# Side-chain swaps in a minibinder against RsfS

The target was the ribosomal silencing factor RsfS from Veillonellaceae.

Target sequence: MNEMKEVYRIAVQAAYAKKGYDIAVLDMRSTSLMADNFVIVSARNAKQAQAIADNIDEFLKKDGYLVRHKEGYAGGSWILLDAGETVVHIFTEAEREYYGLENVWADVERIPFDGEQYE

Starting binder sequence: SFSFKTALIPLQAELYQVVKEKGFSKEEAEKHIKELVEDYIKEHGLEGISEEIKEKLIEGLKELLERIIKRVEKEKNQ

The two are predicted to dock like this:
């Protein structure tokens, strides 16, 4: 943790590198969920979701950050990575629509990131 | 093995789905919250967590319930 990169930027970069798509970053600082932001990523299937999660874990490690807890990795339909200030959500498309996480939190601000060079 | 936020987040997503699918009133949804928390605890082998933590999960979901009901109602009116 010697360089002051924002965790969500690292997660976004790692997700794009494994072809995660429809990436959004939600500003969760005003909520009771104890996170500064959510990074939400779509995957085409469970195997890709697992690959995205693994790459995020690797990229964070290289920059001195730690994924403290994982949920749903084995199933791969919704993988949750607790990286402290950032919580990463990797969904297959059907599960992203079904759980409606973005709908519940539709009124929080979105944090801009440089997605142009990754799409 | 237990993280409050990693429990609360999927629990609120499940609550949202139950309200949407069943059309629960606020009172019915509040009654269901305890069931969701207990099911989560059993499913994840978390029976050893303190009663204080269980109550915080229940209260956390109750605080989100007004938001959840409002969002479900908004979806119905579209």
């Amino acid at each position: 943790m010697n360089e002051m990169k924002e965790v969500y930027r690292i997660a976004v970069q790692a997700a794009y590198a494994k072809k995660g798509y429809d990436i959004a970053v939600l500003d969760m600082r005003s909520t009771s969920l104890m996170a500064d932001n959510f990074v939400i990523v779509s995957a085409r299937n469970a195997k890709q979701a697992q690959a995205i999660a693994d790459n995020i874990d690797e990229f964070l490690k290289k920059d001195g950050y730690l994924v403290r807890h994982k949920e749903g990795y084995a199933g791969g339909s919704w993988i949750l990575l607790d990286a402290g200030e950032t919580v990463v959500h990797i969904f297959t498309e059907a599960e992203r629509e079904y759980y409606g996480l973005e709908n519940v939190w539709a009124d929080v601000e979105r944090i801009p990131f440089d997605g142009e060079q990754y799409e | 093995s237990f993280s409050f936020k990693t429990a609360l987040i999927p629990l609120q997503a499940e609550l949202y789905q139950v309200v949407k699918e069943k059309g629960f009133s606020k009172e019915e949804a509040e009654k269901h919250i305890k069931e969701l928390v207990e099911d989560y605890i059993k499913e994840h082998g978390l029976e050893g967590i303190s009663e204080e933590i269980k109550e915080k999960l229940i209260e956390g979901l109750k605080e989100l319930l007004e938001r959840i009901i409002k969002r479900v109602e908004k979806e119905k009116n579209q």

Every complex described here was modeled, and every binding outcome was a prediction rather than a measurement.

## The target loop at S32 and L33

The first mutant, E to Q at position 63 in the binder's third helix, was predicted to bind neither tighter nor looser than the starting design, which remained the baseline. E63 had only grazed target S32, and the glutamine did the same. A negative charge seemed to matter little at this edge of the interface.

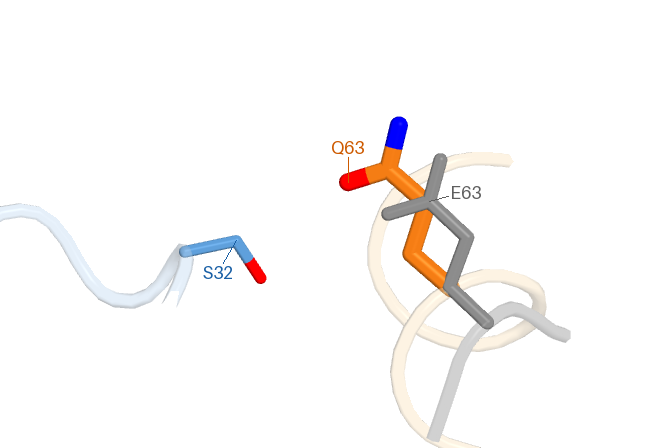
E to Q at position 63 beside target S32, with the old side chain in gray, the new one in orange and the target in blue. Throughout, dashed lines are the polar contacts of just the one model drawn; some don't hold up in repeat predictions, and the text doesn't count them.

Once L to F at position 8 was in the first helix, predicted affinity was essentially unchanged, and the swap was not kept. The ring lay against target L33 as the leucine had, although binder I9 lost its own contact with L33. In this setting, one hydrophobic side chain apparently stood in for another.

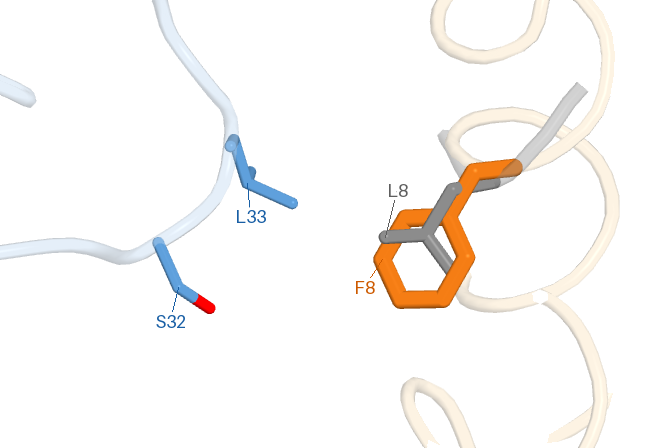
L to F at position 8, with target S32 and L33.

## The target's sheet and neighboring helical residues

For A to Y at position 13 together with R to V at position 67, the model returned greatly impaired binding. In the baseline, A13 on the first helix sat against target W78 and Y99. R67 on the third helix lay along target V104 and W105, hydrogen-bonded to the V104 backbone and formed a salt bridge with D107. The mutant could not be placed reliably. Tyrosine may have crowded the alanine's niche, and valine could not supply arginine's polar bonds, but the two effects were inseparable here.

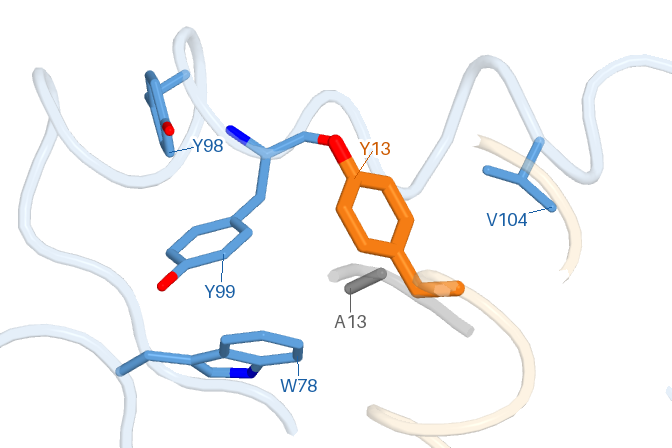
A to Y at position 13, with target W78, Y98, Y99 and V104.

For I to V at position 9 with Q to V at position 17, both in the first helix, the model expected binding to hold. I9 had filled a broad patch formed by target L33, F38, W78, L80, V87 and H89, and the shorter valine no longer reached L33 or V87. V17 gave up glutamine's hydrogen bond to the target Y98 backbone but rested on both Y98 and Y99, while binder I68 settled against target V104. Gains and losses may have canceled, and the baseline stayed as it was.

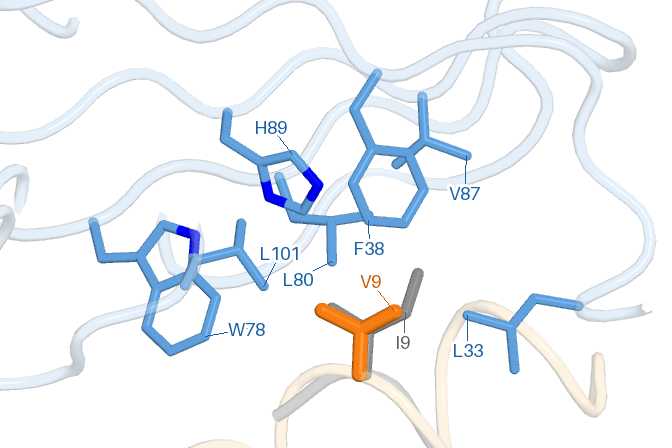
I to V at position 9, with target L33, F38, W78, L80, V87 and H89.

When I to L at position 9 was introduced alone, the predicted verdict was impairment. No trustworthy pose emerged, so the new contacts were unknown. Leucine matches isoleucine in size but branches farther from the backbone. Since valine, which branches as isoleucine does, had been tolerated in the previous pair, this patch probably cared about shape as well as hydrophobicity.

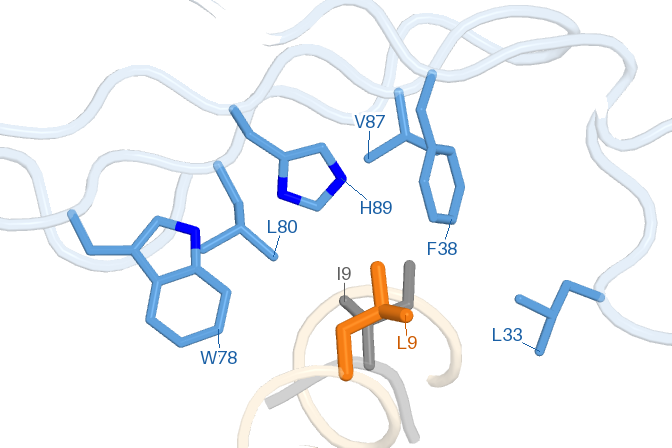
I to L at position 9, with target L33, F38, W78, L80, V87 and H89.

Swapping H to Y at position 44, in the second helix, left the modeled binder about as tight as the baseline. The histidine had hydrogen-bonded to E71 on a target strand, whereas the tyrosine merely brushed it. That bond looked dispensable, perhaps because binder Y40 also bonded to E71. Histidine stayed.

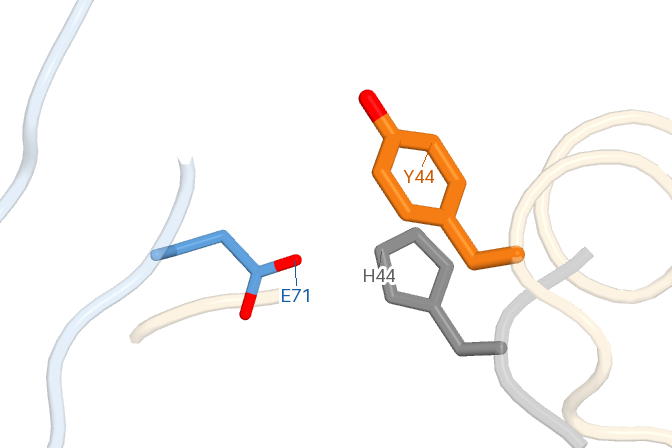
H to Y at position 44, with target E71.

## Along the binder's first helix

With K to E at position 5 and Q to L at position 17 in the sequence, predicted affinity was lower. K5 had formed a salt bridge with target D82, hydrogen-bonded to the backbones of M34 and G84, and lain against M34 and V87. Binder Q17 had bonded to the target Y98 backbone. The mutant gave no dependable pose. A carboxylate facing D82 and those backbone groups was a plausible cause, though a contribution from the leucine could not be excluded.

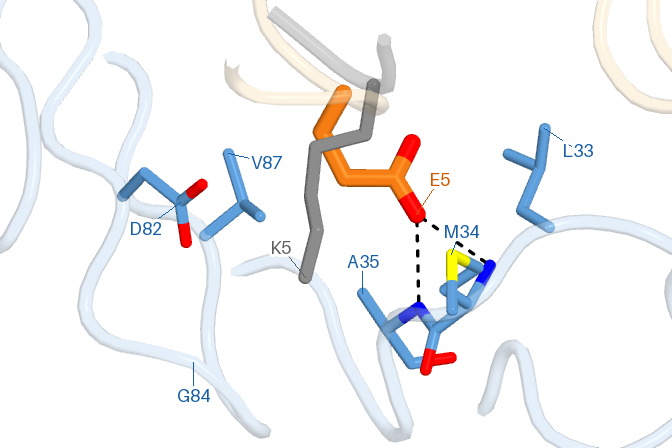
K to E at position 5, with target M34, D82, G84 and V87.

The model's answer to F to Y at position 4 plus A to R at position 13 was severely impaired binding. F4 had rested on target M34, and A13 on target W78 and Y99, but the mutant's placement was too uncertain to show what replaced those contacts. Both mutants with a large residue at position 13 had now fared very poorly, which suggested limited room there. Each carried another swap, however, and here the added hydroxyl beside M34 might also have had a cost.

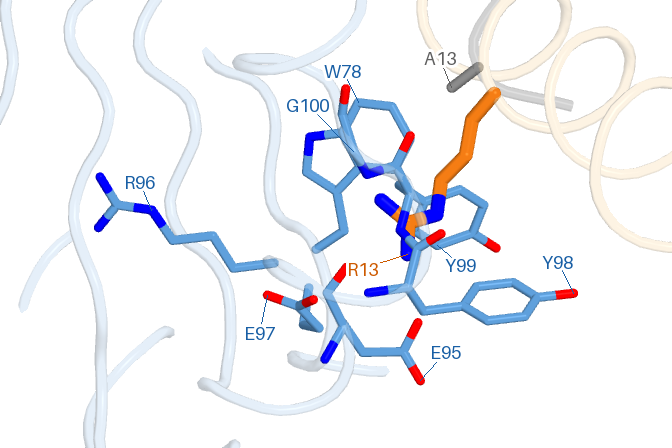
A to R at position 13, laid onto the earlier design's pose, with target W78 and E95 through G100.

For Q to M at position 17 alone, binding was expected to hold steady. Methionine traded the hydrogen bond to the target Y98 backbone for nonpolar contact with Y98 and Y99. The exchange appeared roughly even, suggesting that these tyrosines could accept either a polar or a greasy neighbor. The starting design was still the baseline.

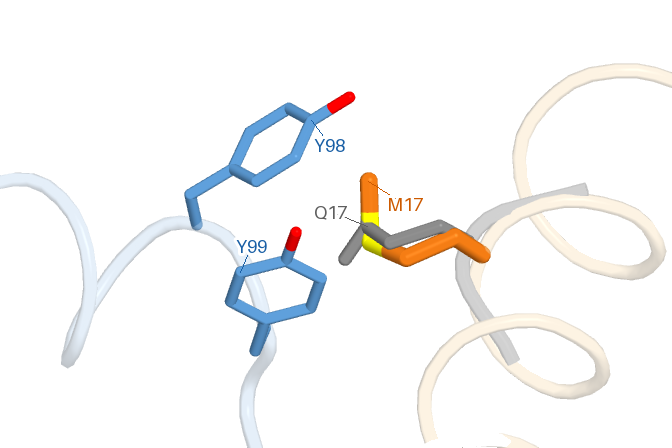
Q to M at position 17, with target Y98 and Y99.

## The flanks at target N103, H69 and Y98

With E to Y at position 75, near the end of the third helix, the computed verdict was no real change. Glutamate's hydrogen bond to target N103 gave way to a glancing touch from the tyrosine. Polar bonds at a rim compete with water, which may be why this one counted for little. The swap was set aside.

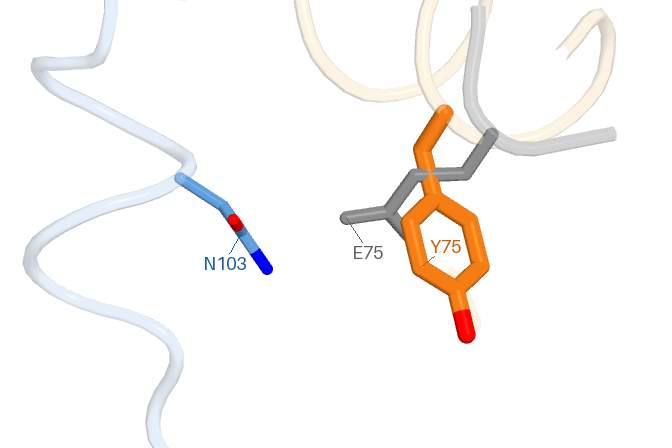
E to Y at position 75, with target N103.

T to S at position 6 together with Q to I at position 17, both in the first helix, was predicted to make a far tighter binder, and this mutant became the baseline. T6 had touched target H69, L80 and D82. The smaller serine kept only H69, and binder S3 gained a hydrogen bond to target D82. I17 lost the bond to the target Y98 backbone and nestled against Y98 and Y99.

Removing a methyl group may have let the helix seat differently on the sheet, and isoleucine may have suited the tyrosines particularly well. Yet valine and methionine had reached the same tyrosines without a predicted gain, so that contact alone did not explain the jump. Neither swap was tried separately, and the credit belonged to the pair.

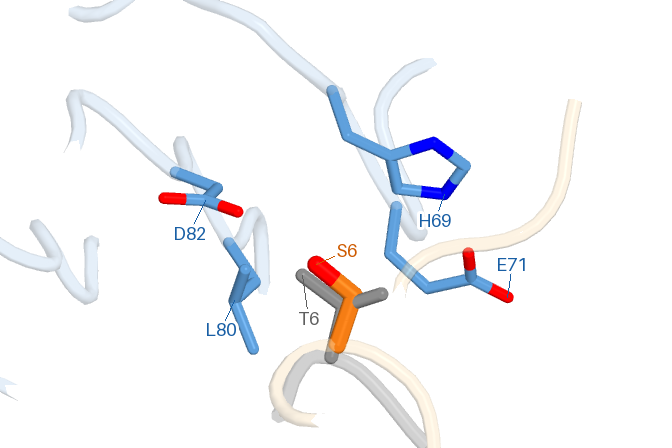
T to S at position 6, with target H69, E71, L80 and D82.

## Around target V104 and L33

Once R to Y at position 71 was in the third helix, predicted affinity was far lower than that of the new baseline. R71 had leaned on target V104, while the tyrosine instead contacted and hydrogen-bonded to N103. Binder R67 also lost its bond to the V104 backbone. Farther off, binder K5 shifted its packing from target M34 to V87, and binder E63 gained a bond to target S32. The new bonds apparently could not make up for a loosened hold on V104.

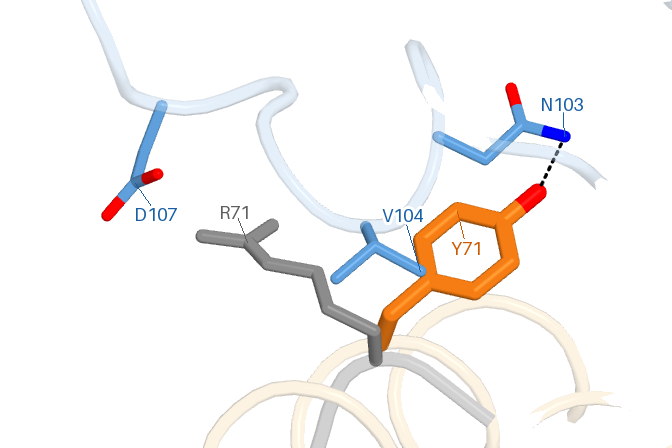
R to Y at position 71, with target N103, V104 and D107.

Modeling R to L at position 67 gave sharply impaired binding. Leucine still touched target W105, but the packing on V104, the hydrogen bond to its backbone and the salt bridge with D107 all disappeared. Binder K74 picked up D107 without rescuing the outcome, and binder P10 lost contact with target L80. As the earlier pair containing valine had hinted, this site seemed to need arginine's reach and charged tip as well as its nonpolar stem.

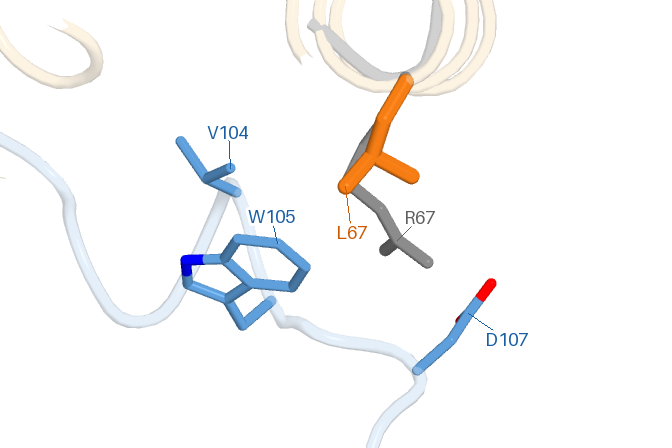
R to L at position 67, with target V104, W105 and D107.

For L to F at position 8, now on the baseline carrying S6 and I17, the model expected binding to fall. The ring again met target L33, but its neighbors suffered: binder F4 lost its packing on target M34, binder K5 on target D82, and binder I9 on target V87. A new hydrogen bond from binder Y16 to target N103 did not offset this. A swap that had been neutral was now costly, perhaps because the altered first helix had less slack for a bulky ring.

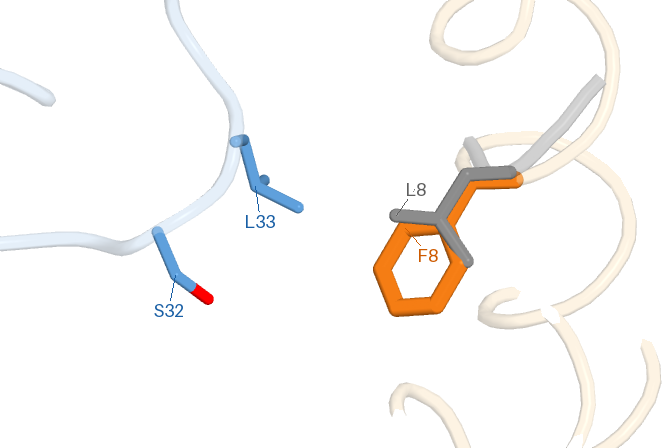
L to F at position 8, with target S32 and L33.

When I to M at position 68 was introduced into the third helix, the predicted verdict was a large impairment. Both side chains only skimmed target V104, so their direct contacts did not explain it. Elsewhere, binder Y16 came away from target Y99 and G100, and binder R67 lost its bond to the V104 backbone, although binder K5 gained contact with target V87. The isoleucine may have helped hold other binder residues in place, and it was retained.

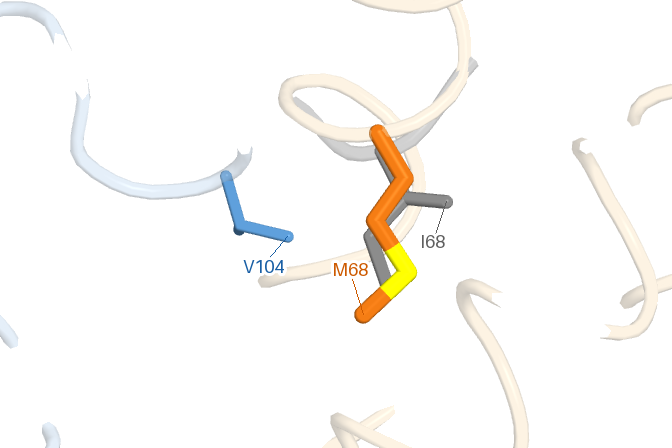
I to M at position 68, with target V104.

## The strands around target W78 and L80

P to R at position 10, in the first helix, made the binder tighter in the prediction, and the swap joined the baseline. The proline had rested on target L80. Arginine stretched along target E71 and W78 and hydrogen-bonded to the backbone of each. Binder S6 moved from target H69 to L80, while binder S3 lost its bond to target D82 and binder A13 its contact with target Y99. The new backbone bonds probably outweighed those losses, and removing a proline may also have favored a more regular helix.

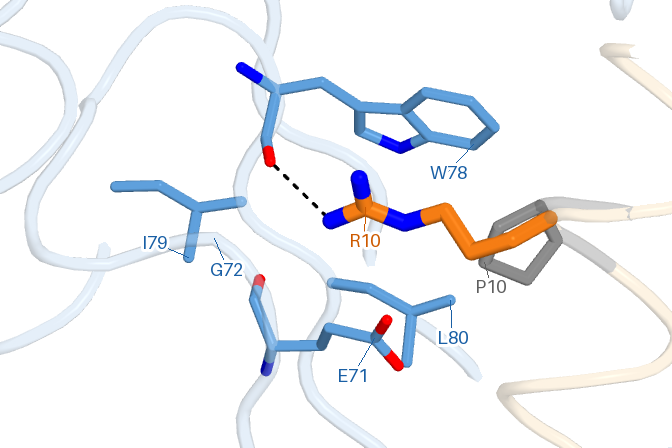
P to R at position 10, with target E71, G72, W78, I79 and L80.

With I to N at position 9 and Q to E at position 12 in the first helix, predicted affinity was much lower, and the pair was dropped. I9 had covered target L33, F38, L80 and V87, whereas asparagine met only L80 and H89. E12 still touched target W105 but lacked the hydrogen bond that Q12 had made to it. Binder Y16 and L64 also lost contact with target G100 and W105, respectively.

There were gains too: target E71 acquired a hydrogen bond from binder S6 and a salt bridge with binder R10, and binder A13 regained target Y99. A polar amide on the hydrophobic patch was a likely reason that these fell short, but the new charge at position 12 could have shared the blame.

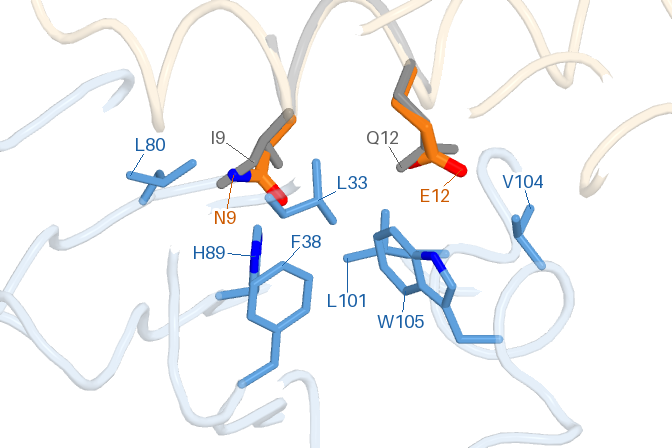
I to N at position 9 and Q to E at position 12, with target L33, F38, L80, H89, L101, V104 and W105.

## The whole interface

The best design overall carried T to S at position 6, P to R at position 10 and Q to I at position 17. It was predicted to bind far better than the starting design, and its interface was modeled with confidence.

Final binder sequence: SFSFKSALIRLQAELYIVVKEKGFSKEEAEKHIKELVEDYIKEHGLEGISEEIKEKLIEGLKELLERIIKRVEKEKNQ

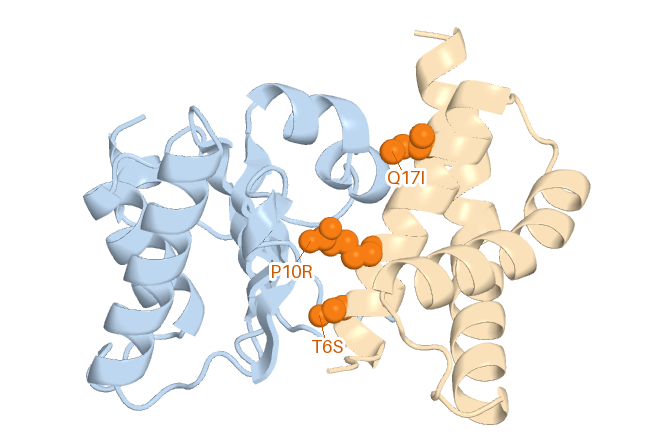
The final complex, with the target in pale blue, the binder in pale orange and the side chains that differ from the start as orange spheres.

On the binder's first helix, the predictions favored a hydrophobic, beta-branched residue at position 9, with isoleucine covering target L33, F38, L80 and V87. Beside it they favored an arginine at position 10 that could reach the backbone of target E71 and W78, and they favored serine at 6 in combination with isoleucine at 17. Evidence from paired swaps also supported keeping lysine at 5 against target D82 and a small alanine at 13 against target W78.

On the third helix, the predictions favored an intact hold on target V104, W105 and D107, with arginines at 67 and 71 and isoleucine at 68. The swaps tried at binder positions 44, 63 and 75 made little difference.

The clearest things to avoid for predicted binding were leucine at 9, a shorter nonpolar residue at 67, methionine at 68, tyrosine at 71 and, once S6 and I17 were present, phenylalanine at 8. An acid at 5, a polar residue at 9 and bulk at 13 also looked unfavorable, though each had been seen only alongside another swap.